Designing an antibody Fv against Lacticaseibacillus acetyl-CoA carboxylase

Our target is acetyl-CoA carboxylase from Lacticaseibacillus: MNKDAKIICDRIDQHFHPRRNHQYHIDVVNVSFLGKFNFFYKDMSKTERQRSIPLHSVESQDIEYLQQILRGISEHTNLSFEFHGFINGERWASNDRIIERQPSEMELSDGNPF

We start from these heavy (HC) and light (LC) variable domains, each numbered sequentially: VH: QITLKESGPTLVKPTQTLTLTCSFSGFSIDSGVATVGWIRQPPGKALEWLALIYYDDKTRHTTSLKTRLTISKDTSKNQVVLTMTNMDPVDTATYYCARGNRSIYSNTYYLAIWGQGTTVTVSS VL: ELVLTQPPSVSAAPGQKVTISCSGSSSNFGRLVVSWYQQLPGTAPKLLIYDNNERRSGIPDRFSGSKSGTSATLGITGLQTGDEADYYCGTGVSPSRPGVFGGGTELTVL

Every structure and binding outcome here comes from computation, not from measurement.

The first step, HC R102G, is computed to be unfavorable. In CDR-H3, Arg102 rests against target Ser80 and hydrogen-bonds through its backbone to target Asn78. Glycine removes the side chain and makes a loop more flexible, and the complex can no longer be modelled with confidence.

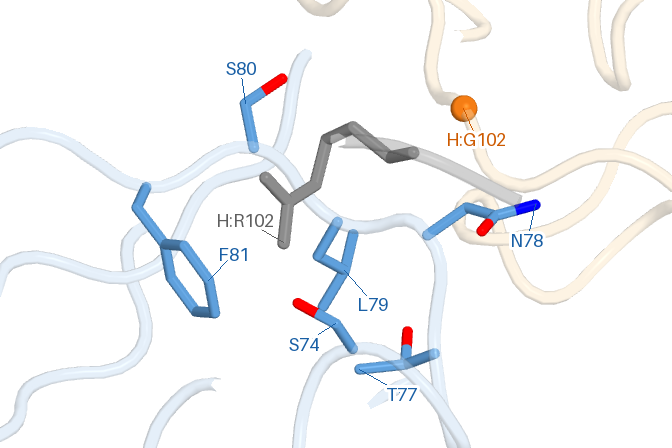
HC R102G laid onto the earlier pose, with the old side chain gray, the new residue orange and target residues, including Asn78 and Ser80, blue. Only one of the repeated predictions is pictured each time, with dashes for its possible hydrogen bonds; some don't hold up in repeat predictions, and the text doesn't count them.

Back on the starting design, HC R102Q is also computed to be unfavorable. Glutamine is polar and fairly long, yet no reliable pose emerges. Arginine's reach or charge may be what suits the surface around target Ser80.

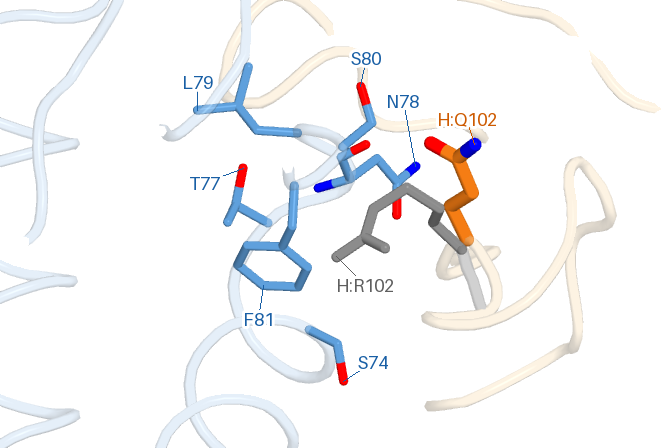
HC R102Q near target Ser74, Asn78 and Ser80.

For HC D30Y+R102T+N107I, the computed result is unfavorable. HC Asp30 only grazes target Pro18 and HC Asn107 has no lasting contact, while the variant cannot be placed with confidence. Losing HC Arg102 is the natural suspect, though this step does not isolate it.

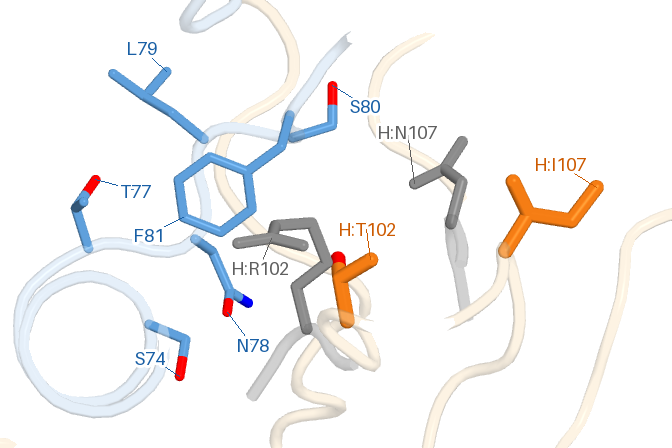
HC R102T+N107I with target Asn78, Leu79 and Ser80.

Next, HC S31K+G100M is computed to be favorable and becomes the parent, the design we build on. In CDR-H1, Ser31 brushes target Phe16 and Pro18, whereas lysine brushes Phe16 and Asp13, a plausible charge partner. HC position 100 keeps its backbone bond to target Asn78. Around that asparagine, HC Thr35 gains hydrogen bonds, HC Val33 now bonds backbone to backbone, and HC Arg102 loses its backbone bond. LC Asn53 also lets go of target Ser94. We cannot credit either swap alone.

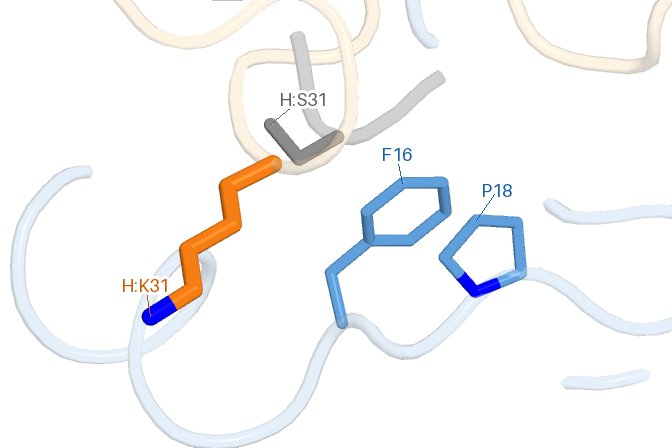
HC S31K beside target Phe16 and Pro18.

HC N101L is computed to be favorable, and we carry it forward. This CDR-H3 asparagine only skims target Ser74, Glu75 and Asn78, while leucine settles against Ser74 and Glu75. Even polar helix residues have carbon atoms to pack against, which probably explains why a nonpolar side chain suits this spot.

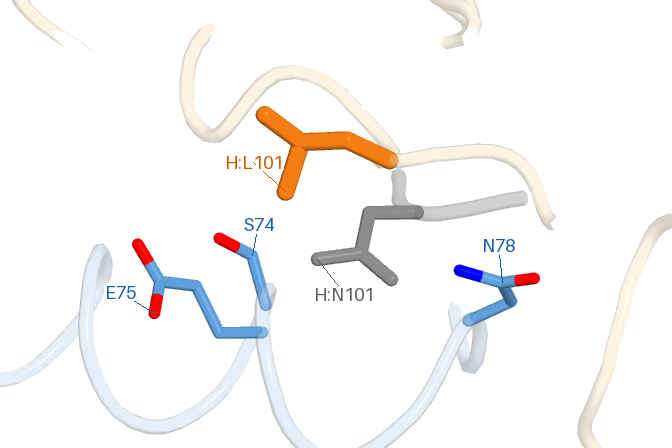
HC N101L with target Ser74, Glu75 and Asn78.

The swap HC V33A, in CDR-H1, is computed to be favorable and gives us a new parent. Alanine keeps valine's packing against target Phe16 and Leu79, though the backbone bond to Asn78 goes. Hydrogen bonds appear from HC Tyr55 to target Tyr24, HC Arg99 to target Glu75 and LC Asp51 to target Arg97, while some CDR-H3 packing is lost. Perhaps a methyl group is enough for this hydrophobic patch and lets the other loops resettle.

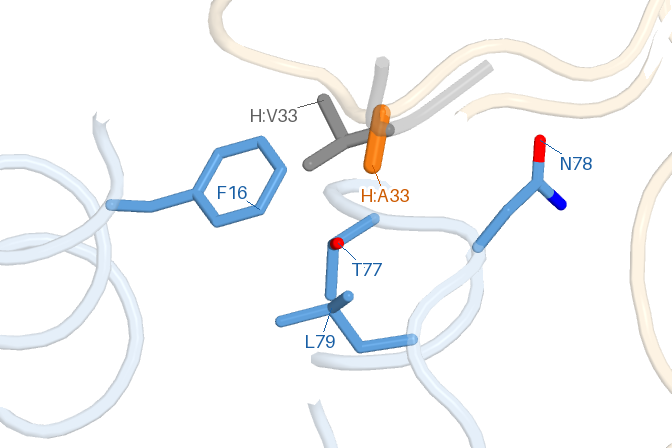
HC V33A with target Phe16, Asn78 and Leu79.

With HC L101S, the computed outcome is unfavorable, so leucine stays. Leucine lies against target Glu75, whereas serine merely brushes Ser74 and Asn78. Elsewhere, the light chain trades a salt bridge to target Glu75 for one to Arg71. Both serine and asparagine fall behind leucine, suggesting that this position needs nonpolar bulk.

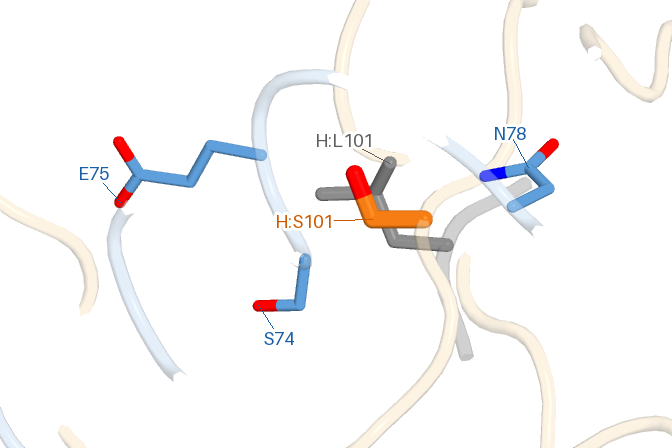
HC L101S near target Ser74, Glu75 and Asn78.

In CDR-L1, LC N28K+V33L is computed to be favorable, and both swaps join the parent. Position 28 has no stable contact before or after. Leucine at 33 reaches target Arg97, which the shorter valine does not hold. Hydrogen bonding to that arginine passes from LC Asp51 and Asn53 to the backbone of LC Arg31, and LC Glu54 gains a salt bridge with target Arg71. The added packing may help, but the swaps are not tested separately.

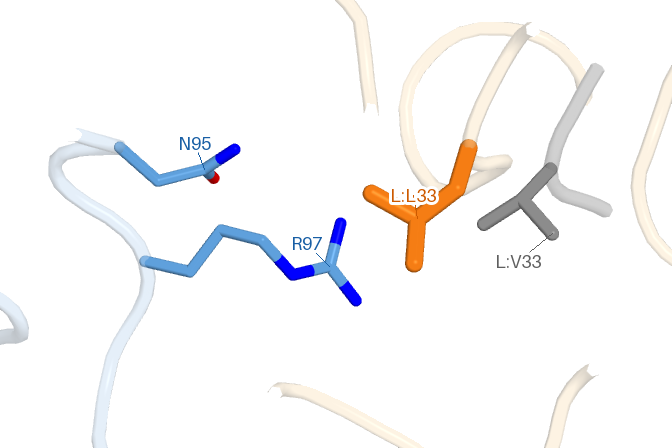
LC V33L with target Asn95 and Arg97.

HC Y55F + LC R31K is computed to be unfavorable. In CDR-H2, Tyr55 hydrogen-bonds to the backbone of target Tyr24 and leans on Leu79. Phenylalanine, lacking the hydroxyl, loses that bond and packs against target Asn78 and Leu79. Meanwhile LC Lys31 fails to keep the backbone bond to target Arg97. Either loss could matter.

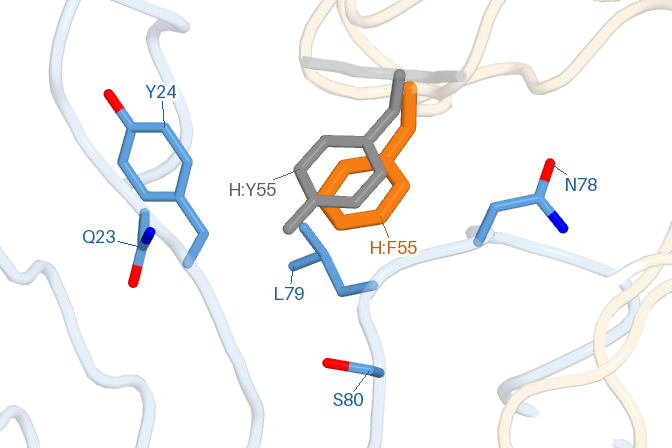
HC Y55F with target Tyr24, Asn78 and Leu79.

Now take HC G32H+Y105F+S106G, which is computed to be favorable and becomes the parent. HC His32 lies against target His76, which glycine hardly reaches. HC Phe105 gives up tyrosine's hydrogen bonds to target Gln67 and Ser94 and its contact with Arg97, but stays against Trp92 and Asn95 and packs with Gln67. HC Gly106 drops serine's faint contacts. Elsewhere, HC Tyr55 meets target Phe16, and HC Arg99 bonds to the backbone of target His76. Improved packing may outweigh the lost bonds, but the result belongs to the swaps together.

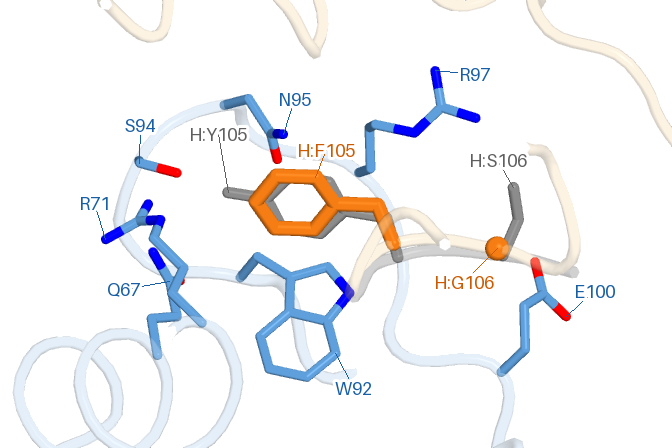
HC Y105F+S106G with target Gln67, Trp92, Asn95 and Arg97.

HC F105N + LC R31D is computed to be strongly unfavorable. HC Asn105 still touches target Trp92, but leaves Gln67 and Asn95 for the backbone of Ile98 and Glu100, and the pose shifts. LC Asp31 loses the backbone bond to target Arg97, despite its complementary charge. The new hydrogen bonds apparently cannot make up for what the two swaps remove.

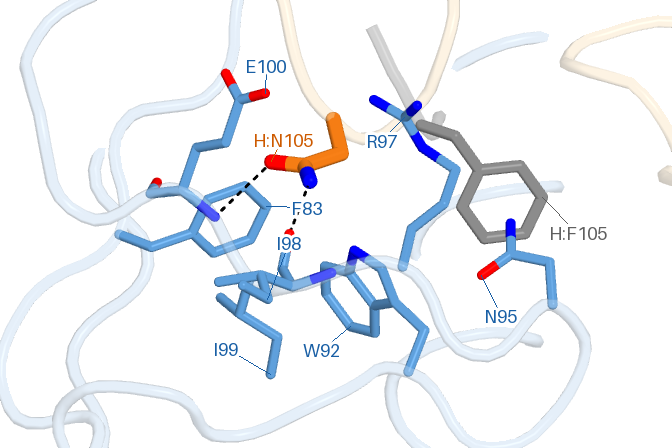
HC F105N with target Trp92, Ile98 and Glu100.

The computed effect of HC A34K+L101I+F105M is strongly unfavorable too. HC Ala34 scarcely meets target Asn78, while lysine reaches the backbone of Glu75 and His76. Its neighbors HC Asp30, Lys31 and His32 lose their packing. HC Ile101 still contacts target Glu75, and HC Met105 keeps target Trp92 and Asn95 but not Gln67. A disturbed CDR-H1 and a missing aromatic ring are both plausible causes.

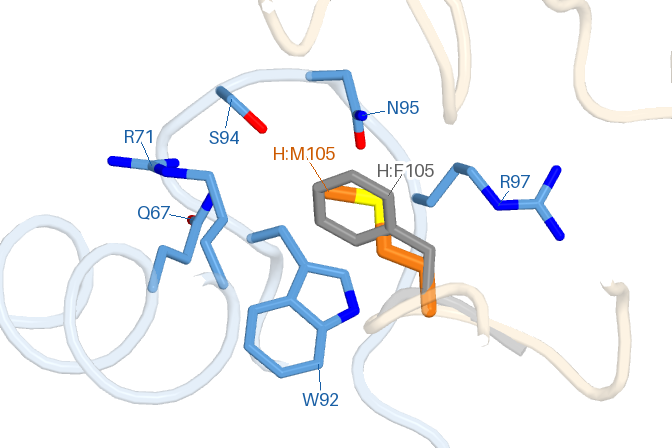
HC F105M with target Gln67, Trp92 and Asn95.

HC T35N+I104V is computed to be unfavorable. HC Asn35 keeps the backbone bond to target Asn78, but replaces threonine's side-chain hydrogen bond with packing. HC Val104 meets the same target helix residues as isoleucine, Gln67, Leu70 and Arg71, with one carbon less. HC Lys31 and His32 also lose packing. The cost could come from the lost bond, a looser fit, or both.

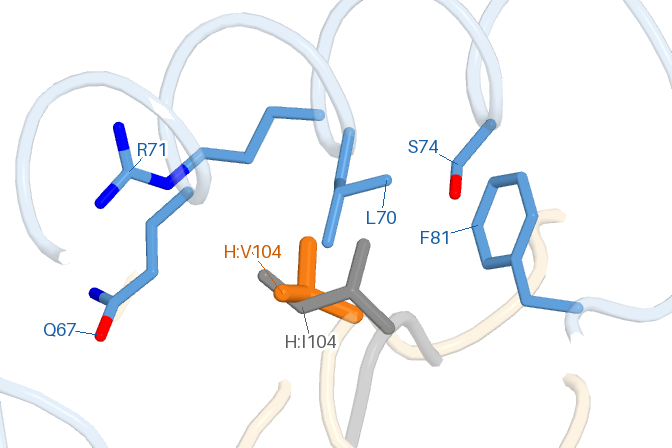
HC I104V with target Gln67, Leu70 and Arg71.

LC R56K, in CDR-L2, is computed to be about neutral, and the parent stands. Arginine forms a salt bridge with target Glu75, while lysine finds no regular partner. That bridge seems dispensable, or else is offset by new contacts from HC Arg102 to target Leu79 and Phe81.

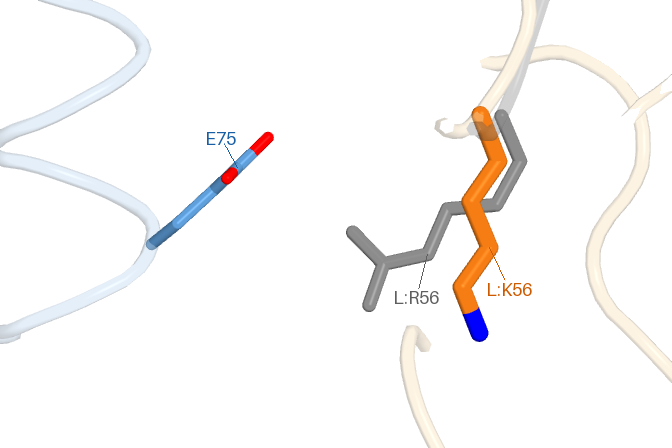
LC R56K with target Glu75.

The single swap HC R99Y is computed to be strongly unfavorable. At the base of CDR-H3, arginine hydrogen-bonds to the backbone of target His76. Tyrosine instead lies against target Asn78, the binder moves, and HC Asp30, Lys31 and His32 lose their packing. We can infer that a long, flexible hydrogen-bond donor helps seat the binder here in a way this rigid ring cannot.

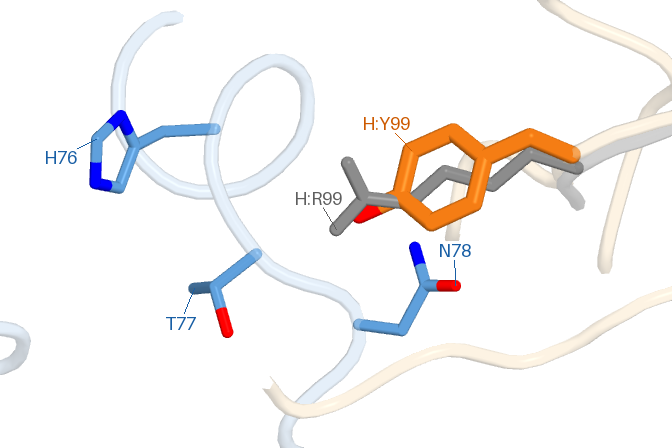
HC R99Y near target His76, Thr77 and Asn78, with the old binder laid onto the new pose.

For HC H32Q+K58D, the computed outcome is essentially unchanged, so we keep the parent. HC Gln32 preserves the packing against target His76 and adds backbone bonds to Thr77 and Asn78. In CDR-H2, Asp58 loses lysine's glancing contact with target Gln23. The contacts do not explain why the extra bonds bring no gain.

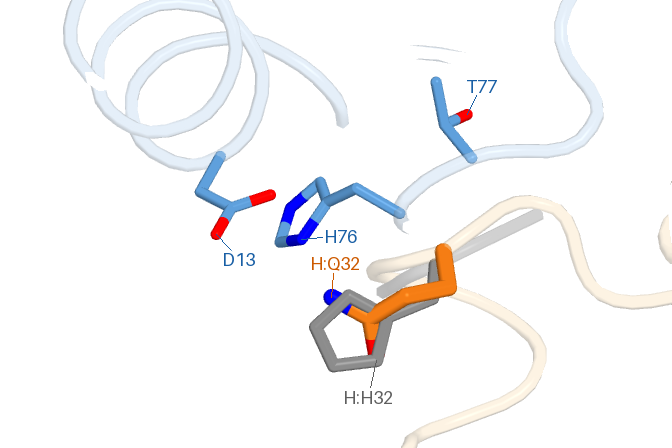
HC H32Q with target Asp13, His76 and Thr77.

HC R99Y+F105Y + LC N53D is computed to be strongly unfavorable. HC Tyr99 again exchanges the bond to target His76 for packing against Asn78, the pose moves, and HC positions 30 to 32 lose packing. HC Tyr105 hydrogen-bonds to target Ser94 and Asn95 but leaves Gln67, and LC Asp53 loses a faint contact with target Ser94. The resemblance to HC R99Y alone suggests that this swap accounts for much of the damage.

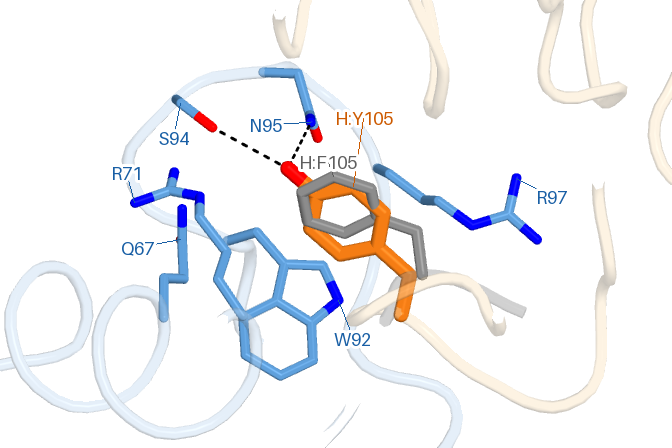
HC F105Y with target Trp92, Ser94, Asn95 and Arg97.

The best design overall therefore carries HC S31K+G32H+V33A+G100M+N101L+Y105F+S106G and LC N28K+V33L. It is computed to be far more favorable than the start, and its interface is modelled with confidence.

Here is its sequence: VH: QITLKESGPTLVKPTQTLTLTCSFSGFSIDKHAATVGWIRQPPGKALEWLALIYYDDKTRHTTSLKTRLTISKDTSKNQVVLTMTNMDPVDTATYYCARMLRSIFGNTYYLAIWGQGTTVTVSS VL: ELVLTQPPSVSAAPGQKVTISCSGSSSKFGRLLVSWYQQLPGTAPKLLIYDNNERRSGIPDRFSGSKSGTSATLGITGLQTGDEADYYCGTGVSPSRPGVFGGGTELTVL

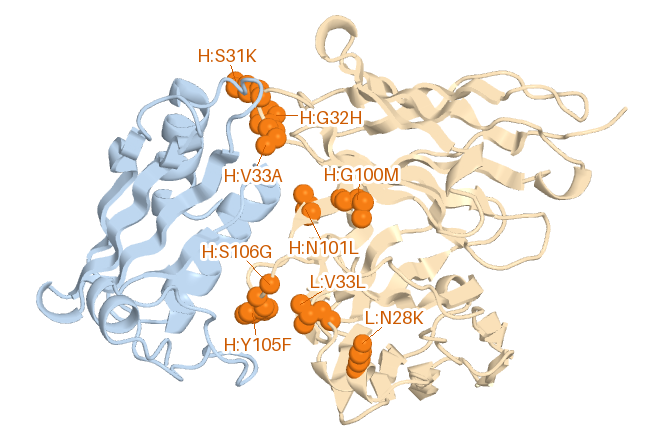
The whole final complex, with the target pale blue, the binder pale orange and side chains that differ from the start as orange spheres.

So what does this target want from a binder? The predictions favor a heavy chain that holds the target's Asn78 loop and the helix before it. Target Asn78 is met by HC Thr35, the backbone of HC Met100 and the packing of HC Tyr109. On either side, arginine is preferred: at HC 99 for the backbone of target His76, and at HC 102 against target Ser80.

Around this polar center, the predictions favor nonpolar side chains of fitting size. That means leucine at HC 101 against target Glu75, and a small alanine at HC 33, which shares target Phe16 and Leu79 with HC Tyr55. On the weaker evidence of combined swaps, they also favor isoleucine at HC 104 on the helix, an aromatic ring at HC 105 against target Trp92, and leucine at LC 33 beside target Arg97. LC Glu54 and Arg56 pair with target Arg71 and Glu75, though the latter bridge appears optional.

The things to avoid are replacing HC Arg99 or Arg102, putting a small polar residue at HC 101, and dislodging HC positions 30 to 32 from target Pro18, Asp13 and His76. Extra hydrogen bonds do not by themselves improve predicted binding, so judge each one by what happens to the packing and the pose around it.